An antibody Fv against a RelE/ParE family toxin

A tryptophan on a strand marks an otherwise largely helical site on the target, a type II toxin-antitoxin system RelE/ParE family toxin from Pseudomonadota. The helices beside it present a tyrosine and aliphatic side chains among charged ones.

Target sequence: MEIQWTQKAQDDLERIYRFACQYSRQHADNVLERLLIGTSGLADHPRIGVSQIRYEPREVRKILFDDYDVHYEIQRDTIYIVDLWHTREDR

Starting Fv: VH: QVQLVQSGAEVKKPGASVKVSCKAFGYSFSLYTMHWVRQAPGQGLEWVGWIILLVAIKNYAQKFQGRVTMTRDTSISTAYMELSRLRSDDTAVYYCARSRLFDAEFAIWGQGTMVTVSS VL: DIQMTQSPSSVSASVGDRVTIACRASESIDDALNWYQQRPGKAPQLLIYAADELESGVPSRFSGSGSGTDFTLTINSLQPEDFATYYCQQGSFSSTTFGGGTKLEIK

In silico complex, binder last:
Amino acid sequence: MEIQWTQKAQDDLERIYRFACQYSRQHADNVLERLLIGTSGLADHPRIGVSQIRYEPREVRKILFDDYDVHYEIQRDTIYIVDLWHTREDR
Amino acid sequence: QVQLVQSGAEVKKPGASVKVSCKAFGYSFSLYTMHWVRQAPGQGLEWVGWIILLVAIKNYAQKFQGRVTMTRDTSISTAYMELSRLRSDDTAVYYCARSRLFDAEFAIWGQGTMVTVSS
Amino acid sequence: DIQMTQSPSSVSASVGDRVTIACRASESIDDALNWYQQRPGKAPQLLIYAADELESGVPSRFSGSGSGTDFTLTINSLQPEDFATYYCQQGSFSSTTFGGGTKLEIK
């Protein structure tokens, strides 16, 4: 399956990176690397995230990578990463 | 020996396309962002865009939207920038430069590729 | 887009001089300001990142200062190899821009 990142999701990555830089640049790089690798794995296991029935008929799922929640939507052969947030941020 | 090695100089006619390559040595290619920066003769530096090499997420300067395409081949540690519908004012040296995943600190640069667009 | 204004556009100086180059951002960029040196015919080299952090291998005669909108590169005790063009850059990930450059010439 193909993975695409919405503009919102890209903005969320930048926000997460800047927040993580408060601790160190290396920490921020590690966080983003893990998120990018983790979300890339959805191409092989697209339905591993928890279904979010409130969005039906849209197939939206949520998955946790470390301290970060990721919403993604499955449409045909494409996974759209829709947004990401730290678990201490309300969504 | 961390370095970026670019393809050779190109001469093109207006309306053509050019594809510049940038091959990485001595580090883990996919864990970085590649930027492209150009410099017209006697002029300053102009940012063209970036690609996050692990996942091919891209962002282009507005001036180049619709004319530039950035790609990579992770199997040969090579990034590419293709610029289409060339004009004479696209004549420049094109550099690749590496940064961390989500910054724009260009610690490592390629040697540059001269692209000349003339009729 | 954030515009970066460098001044002066050129400066003549002698070996041993202290040289100061200014860079101004059109809006606050906190400390996301980088400085590059470019010798004729060469690719740029990173000197300073995060406004005042010296890149590894860069001589200590180079220093950066400033935050927000106003930034300065200082070269203490100018050396022959320092005659080059210097660029500031706002290092925002979403969109980065360079200043127009400052040419430092011997004399």

The structures are predicted, and every verdict on binding is computed from them rather than measured. Numbering is sequential along each chain. Binder residues are marked heavy or light, and the rest are the target's.

At the start, heavy CDR2 lies against Trp5, Gln10, Leu36 and Ile37. Heavy CDR3 covers the surface around Tyr17 and Leu32 and forms salt bridges with Arg25 and Asp29. Each step alters the working design, the best so far.

The first step swaps light Ala32 to Asp and light Ser94 to Phe. The alanine has no steady contact, and the serine grazes Glu14. Predicted affinity after these swaps stands below that of the working design. The variant has no reliable pose, so contacts cannot explain the loss.

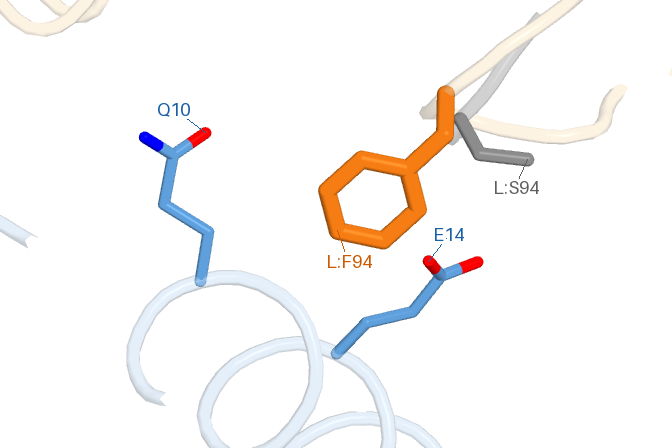
Light Ser94 to Phe, overlaid on the earlier pose near Gln10 and Glu14, with the old side chain gray, the new one orange and target residues blue. Only one of the repeated predictions is pictured each time, with dashes for its possible hydrogen bonds; the text goes by what most predictions agree on, which may be fewer bonds.

The next step swaps heavy Ile57 to Val and heavy Glu105 to Asp. The isoleucine rests on Trp5 and Gln10, and the glutamate pairs with Arg25. For predicted binding, the change is very harmful. No dependable pose emerges. Both side chains lose a carbon, so either may fall short of its partner.

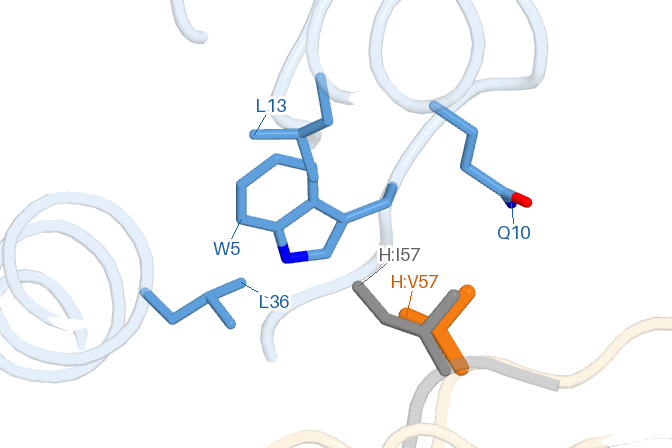
Heavy Ile57 to Val, overlaid on the earlier pose near Trp5 and Gln10.

Heavy Leu31 to Gly and heavy Ile57 to Pro follow, replacing one residue that touches Glu33 and another that touches Trp5 and Gln10. With these in place, the target is predicted to be engaged far worse than by the working design. The pose is uncertain; lost nonpolar surface or altered loop backbones could be responsible.

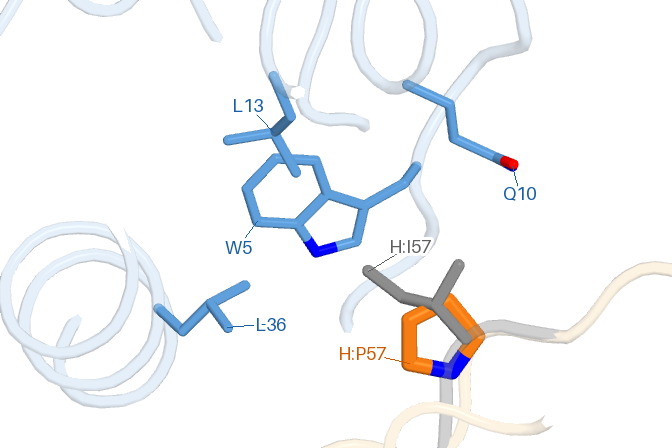
Heavy Ile57 to Pro, overlaid on the earlier pose near Trp5 and Gln10.

The fourth step swaps heavy Phe102 to Val and light Ser94 to Phe. The old ring lies against Leu13, Glu14, Tyr17 and Leu32, while the serine only brushes Glu14. If both swaps are applied, binding is expected to rise greatly, and this becomes the working design.

The pose shifts. Heavy Val102 sits against Asp29, Leu32 and Glu33, and light Phe94 takes over Glu14, Tyr17 and Leu32. Heavy Ile52 gains Leu36, heavy Leu54 gains Ser40 and heavy Leu101 gains Ile37, while heavy Leu31 leaves Glu33 and heavy Val55 leaves Leu36. Heavy Arg100 escapes the like charge of Arg25. Plausibly the smaller valine frees the Tyr17 surface for a ring from the light chain, though neither swap can be credited alone.

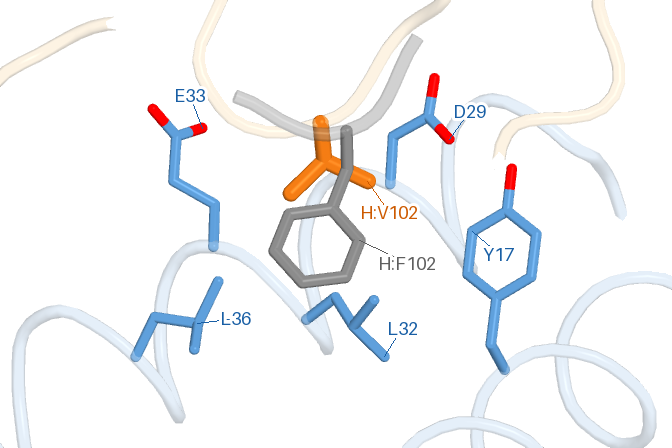
Heavy Phe102 to Val near Asp29, Leu32 and Glu33, with the old binder overlaid on the new pose.

Next come heavy Ile57 to Val, at the contact with Trp5 and Gln10, and light Phe94 to Ile, at the contact with Glu14, Tyr17 and Leu32. The computed affinity marks a steep decline from the working design. Heavy Val57 keeps both partners, but light Ile94 keeps only Tyr17. Reduced coverage by the light chain may contribute, as may a looser fit of the valine.

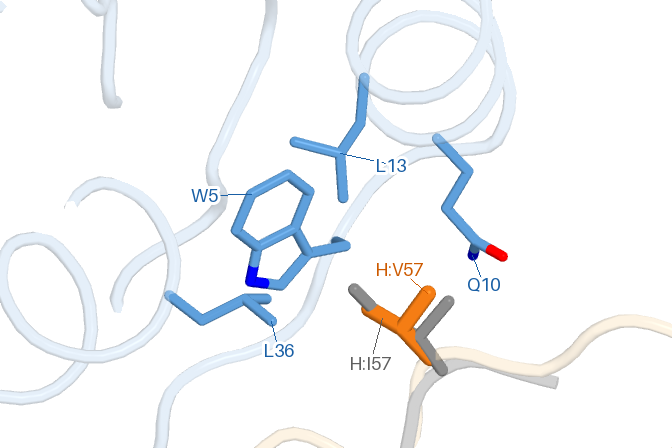
Heavy Ile57 to Val, with Trp5, Gln10, Leu13 and Leu36.

The sixth step swaps heavy Leu54 to Ile and light Phe94 to Pro. The leucine meets Ile37 and Ser40, and the ring meets Glu14, Tyr17 and Leu32. Against the working design, the pair keeps predicted affinity near baseline and is not adopted. Heavy Ile54 retains Ser40 and light Pro94 retains Glu14. Heavy Val55 gains Ser40, heavy Leu101 loses Leu36, and heavy Asp103 pairs with Arg25 while nearing the like charge of Asp29. Gains may offset losses, so the ring appears replaceable in some settings.

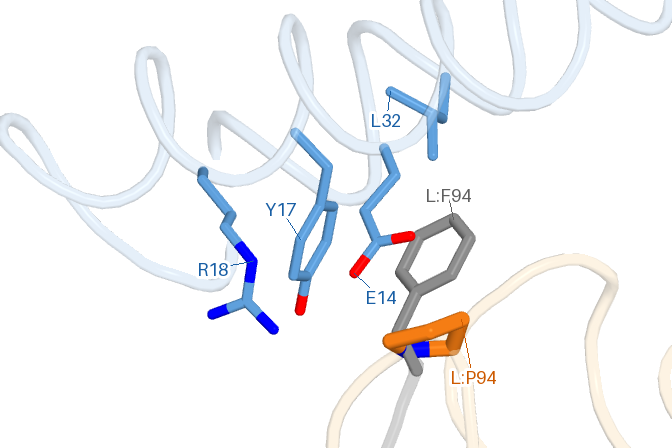
Light Phe94 to Pro, with Glu14, Tyr17 and Leu32.

Heavy Val102 to Tyr is then combined with light Phe94 to Leu. The valine touches Asp29 and Glu33, the phenylalanine touches Glu14 and Tyr17, and they share Leu32. Modelled affinity afterward stands far below that of the working design. Heavy Tyr102 lies on Leu13, Tyr17 and Leu32, and light Leu94 holds only Glu14. Heavy Arg100 pairs with Glu33, but heavy Asp103 nears Asp29, heavy Leu54 loses Ser40 and heavy Leu101 trades Ile37 for Leu32. A ring at heavy 102 seems to draw the binder back toward its starting arrangement.

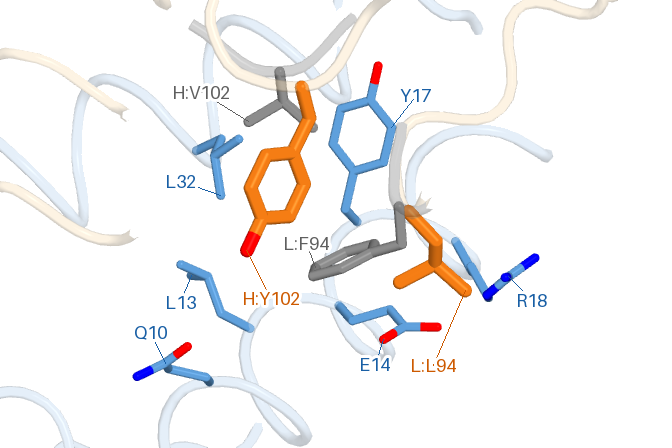
Heavy Val102 to Tyr and light Phe94 to Leu near Glu14, Tyr17 and Leu32, with the old binder overlaid on the new pose.

The eighth step swaps heavy Ala56 to Asn and light Gly91 to Asp, where neither old residue has a steady contact. For predicted binding the change is beneficial, and both swaps enter the working design. Heavy Asn56 still has no steady partner, and light Asp91 just reaches Arg25. Attraction between those opposite charges may help, but so faint a contact explains little.

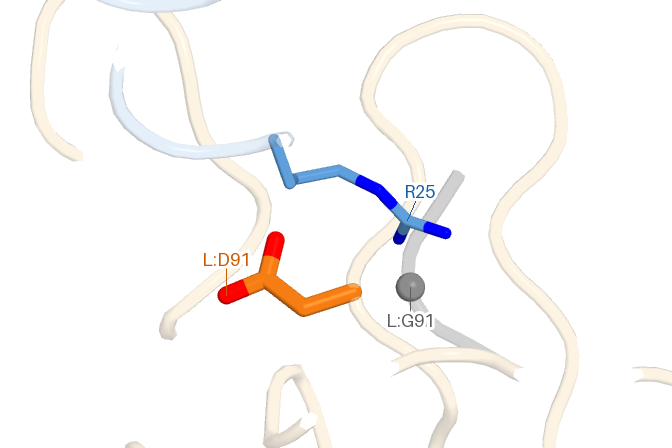
Light Gly91 to Asp beside Arg25.

Heavy Leu101 to Lys and heavy Val102 to Asn come next. The leucine lies on Glu33, Leu36 and Ile37, and the valine on Asp29, Leu32 and Glu33. With these swaps in place, predicted engagement is far worse than by the working design. Heavy Lys101 forms a salt bridge with Glu33, heavy Asn102 keeps only Leu32, and light Phe94 loses Leu32. The ion pair probably cannot repay the lost nonpolar packing.

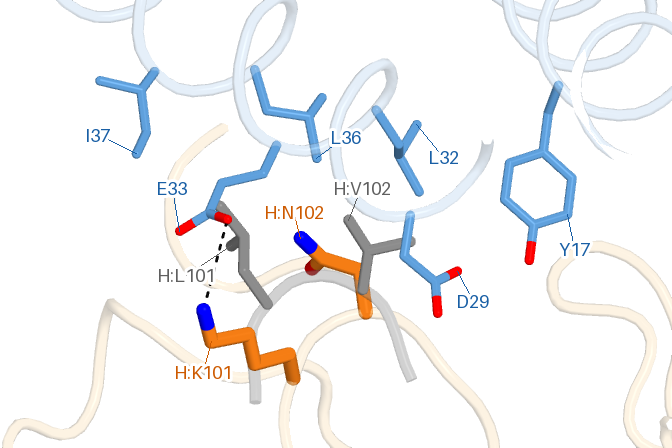
Heavy Leu101 to Lys and heavy Val102 to Asn, with Leu32, Glu33, Leu36 and Ile37.

The tenth step swaps light Asp30 to Gly and light Ala32 to Asp. The aspartate skims Arg25, and the alanine rests against it. If both are applied, binding is expected to stay about flat, so the working design stands. Light Asp32 forms a salt bridge with Arg25, while light Gly30 has no steady contact. Heavy Leu54 gains Leu36, heavy Val55 gains Ser40 and heavy Val102 gains Tyr17. One acid has effectively moved along the loop, and the cost of shedding water may cancel its closer pairing.

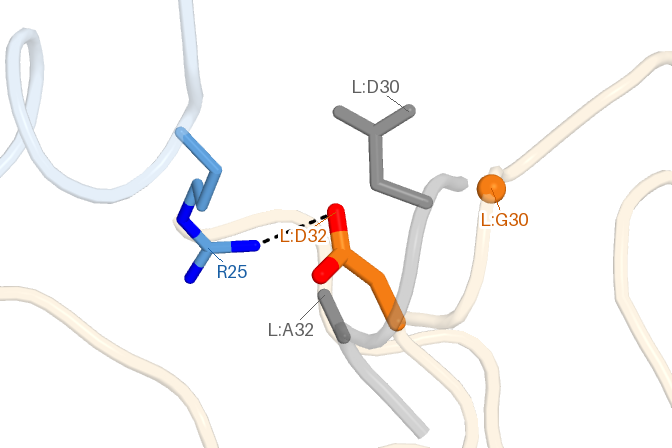
Light Asp30 to Gly and light Ala32 to Asp beside Arg25.

Light Ile29 to Trp is then paired with light Phe94 to Val. The isoleucine has no steady partner, whereas the ring spans Glu14, Tyr17 and Leu32. The affinity prediction is a large decline from the working design. Light Trp29 grazes Arg25, light Val94 keeps only Tyr17, and light Phe93 loses Tyr17. Thinner packing around that tyrosine is a likely cause, though the bulky tryptophan may also disturb its loop.

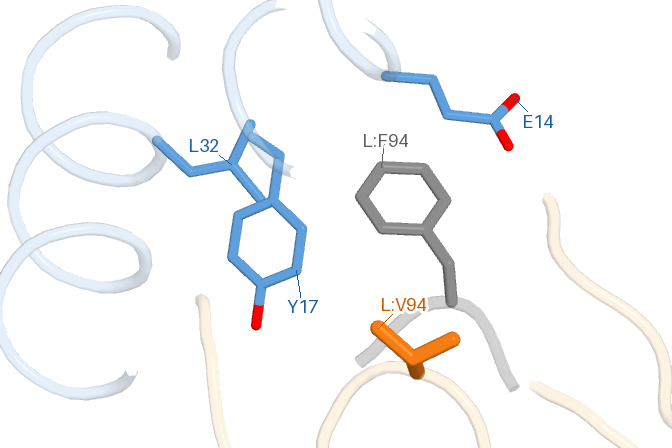
Light Phe94 to Val, with Glu14, Tyr17 and Leu32.

The twelfth step swaps heavy Leu101 to Val, over Glu33, Leu36 and Ile37, and light Phe94 to Val, over Glu14, Tyr17 and Leu32. Relative to the working design, this sharply lowers predicted affinity. The binder cannot be placed with confidence. Shrinking two central side chains presumably leaves too little surface to bury.

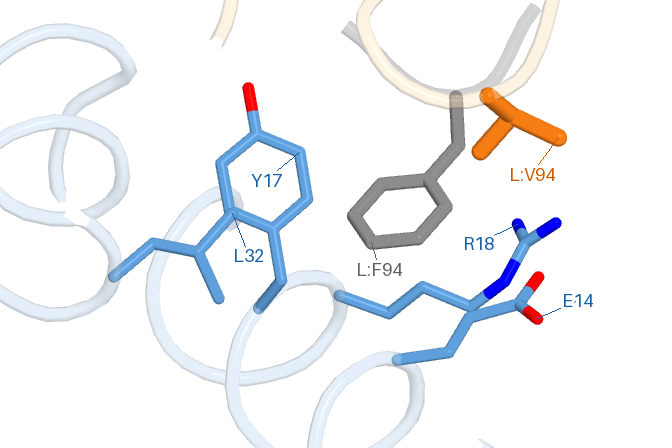
Light Phe94 to Val, with Glu14, Tyr17, Arg18 and Leu32.

Heavy Lys58 to His and heavy Leu101 to Thr follow. The lysine brushes Gln10, and the leucine covers Glu33, Leu36 and Ile37. Computed affinity after the swaps stands far below that of the working design. Heavy His58 still brushes Gln10, but heavy Thr101 holds only Glu33. The threonine is the likelier cause, being short and polar for a patch made of Leu36 and Ile37.

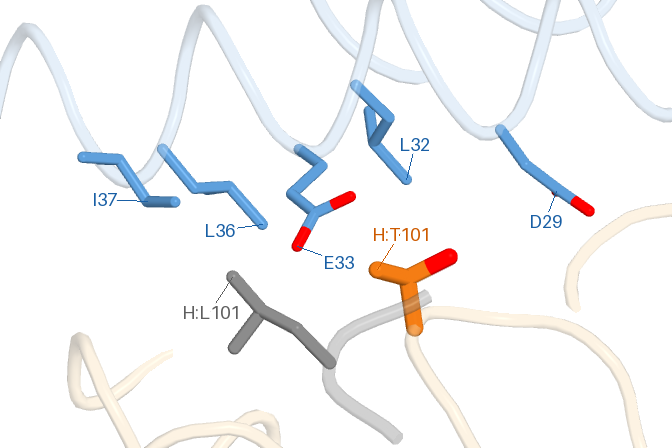
Heavy Leu101 to Thr, with Glu33, Leu36 and Ile37.

The fourteenth step swaps heavy Leu101 to Tyr and heavy Val102 to Ile, where the old residues together cover Asp29, Leu32, Glu33, Leu36 and Ile37. For modelled binding, the change is severely harmful. No trustworthy pose results. Both replacements are larger, which suggests limited room against this helix.

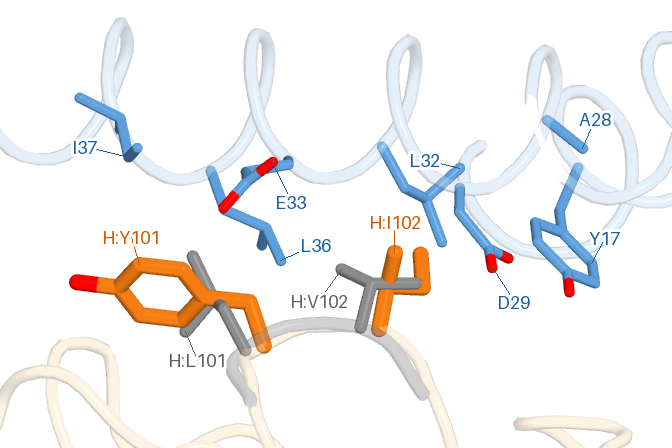
Heavy Leu101 to Tyr and heavy Val102 to Ile, overlaid on the earlier pose near Leu32, Glu33 and Leu36.

Next are heavy Val102 to Lys and light Ala32 to Trp. The valine meets Asp29, Leu32 and Glu33, and the alanine meets Arg25. With both in place, the target is predicted to be held far less well than by the working design. Light Trp32 still lies on Arg25. Heavy Lys102 keeps Asp29 and forms a salt bridge with Glu33 but loses Leu32, and heavy Leu101 loses Ile37. Again, charge pairing seems a poor substitute for nonpolar fit.

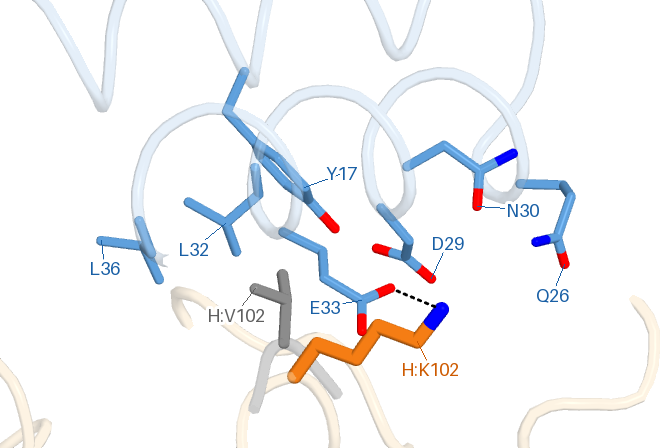
Heavy Val102 to Lys, with Asp29, Leu32 and Glu33.

The sixteenth step swaps heavy Glu105 to Pro and light Asp91 to Gly. The glutamate by now has no steady contact, and the aspartate lightly touches Arg25. If these are applied, binding is expected to go down. Neither new residue has a steady partner. This fits a useful role for the acid at light 91, but the proline could equally be distorting heavy CDR3.

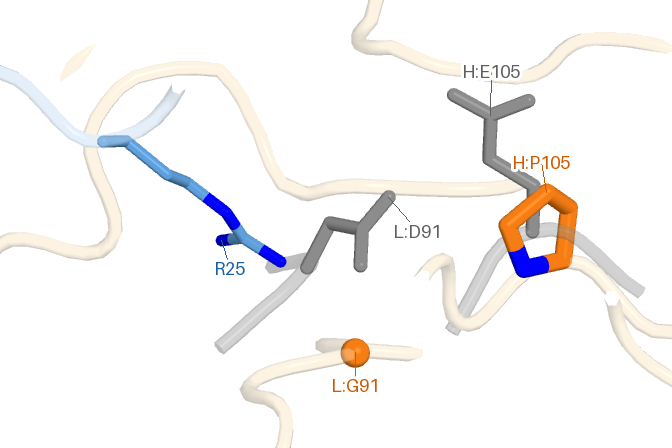
Light Asp91 to Gly and heavy Glu105 to Pro, with Arg25.

Heavy Ile57 to Leu is then tried with light Asp52 to Ser. The isoleucine rests on Trp5 and Gln10, and the aspartate has no steady contact. Predicted affinity shows no real departure from the working design, which is retained. Heavy Leu57 keeps both partners, and light Ser52 gains none. Heavy Val55 now meets Trp5 and Leu36 and forms a backbone hydrogen bond with Trp5. These gains may be cancelled as heavy Leu101 loses Ile37, light Ala32 loses Arg25 and light Phe93 loses Tyr17.

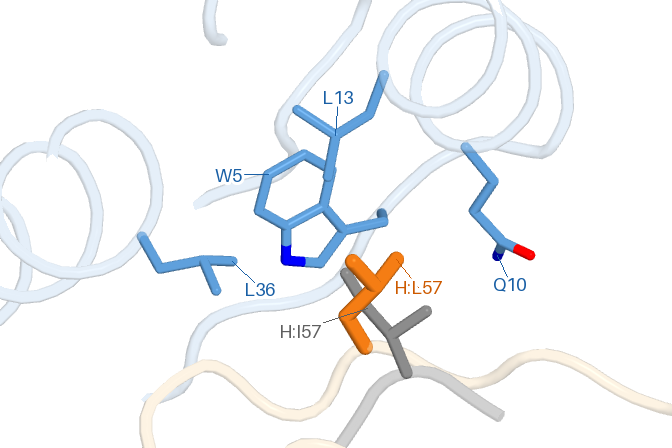
Heavy Ile57 to Leu, with Trp5, Gln10, Leu13 and Leu36.

The best design overall comes from the eighth step and carries heavy Ala56 to Asn, heavy Phe102 to Val, light Gly91 to Asp and light Ser94 to Phe. It has a confidently modelled interface and is predicted to bind far better than the start.

Final Fv: VH: QVQLVQSGAEVKKPGASVKVSCKAFGYSFSLYTMHWVRQAPGQGLEWVGWIILLVNIKNYAQKFQGRVTMTRDTSISTAYMELSRLRSDDTAVYYCARSRLVDAEFAIWGQGTMVTVSS VL: DIQMTQSPSSVSASVGDRVTIACRASESIDDALNWYQQRPGKAPQLLIYAADELESGVPSRFSGSGSGTDFTLTINSLQPEDFATYYCQQDSFFSTTFGGGTKLEIK

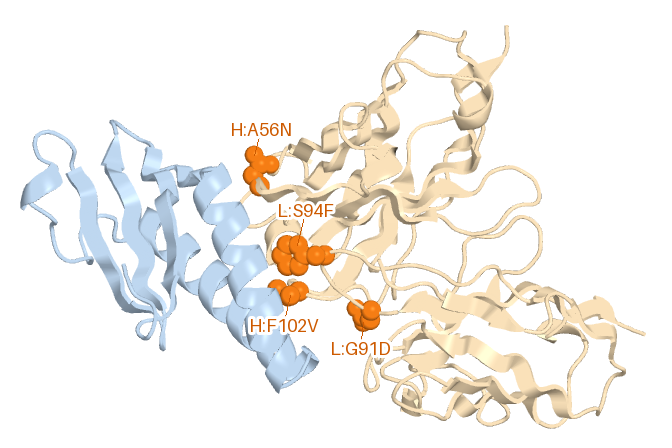
The whole final complex, with the target pale blue, the binder pale orange and the side chains that differ from the start as orange spheres.

Against this target, the predictions favor a closely sized nonpolar centre: leucine at heavy 101 over Glu33, Leu36 and Ile37, valine at heavy 102 against Asp29, Leu32 and Glu33, and phenylalanines at light 93 and 94 on Tyr17 and Leu32. Aliphatic side chains extend it, with heavy Ile52 on Leu36, heavy Leu54 on Ile37 and Ser40, and isoleucine or leucine at heavy 57 on Trp5 and Gln10. Near Arg25, alanine or aspartate serves at light 32, and an acid at light 91 may help.

They disfavor polar, charged or aromatic residues at heavy 101 and 102, even when a salt bridge with Glu33 results. Valine at heavy 101, isoleucine at heavy 102, valine or proline at heavy 57, and branched aliphatic residues at light 94 appear only in designs predicted to be much weaker, although proline at light 94 is tolerated in one pairing. Because every swap comes with a partner, these preferences are inferences, best applied by choosing neighbors such as heavy 102 and light 94 together.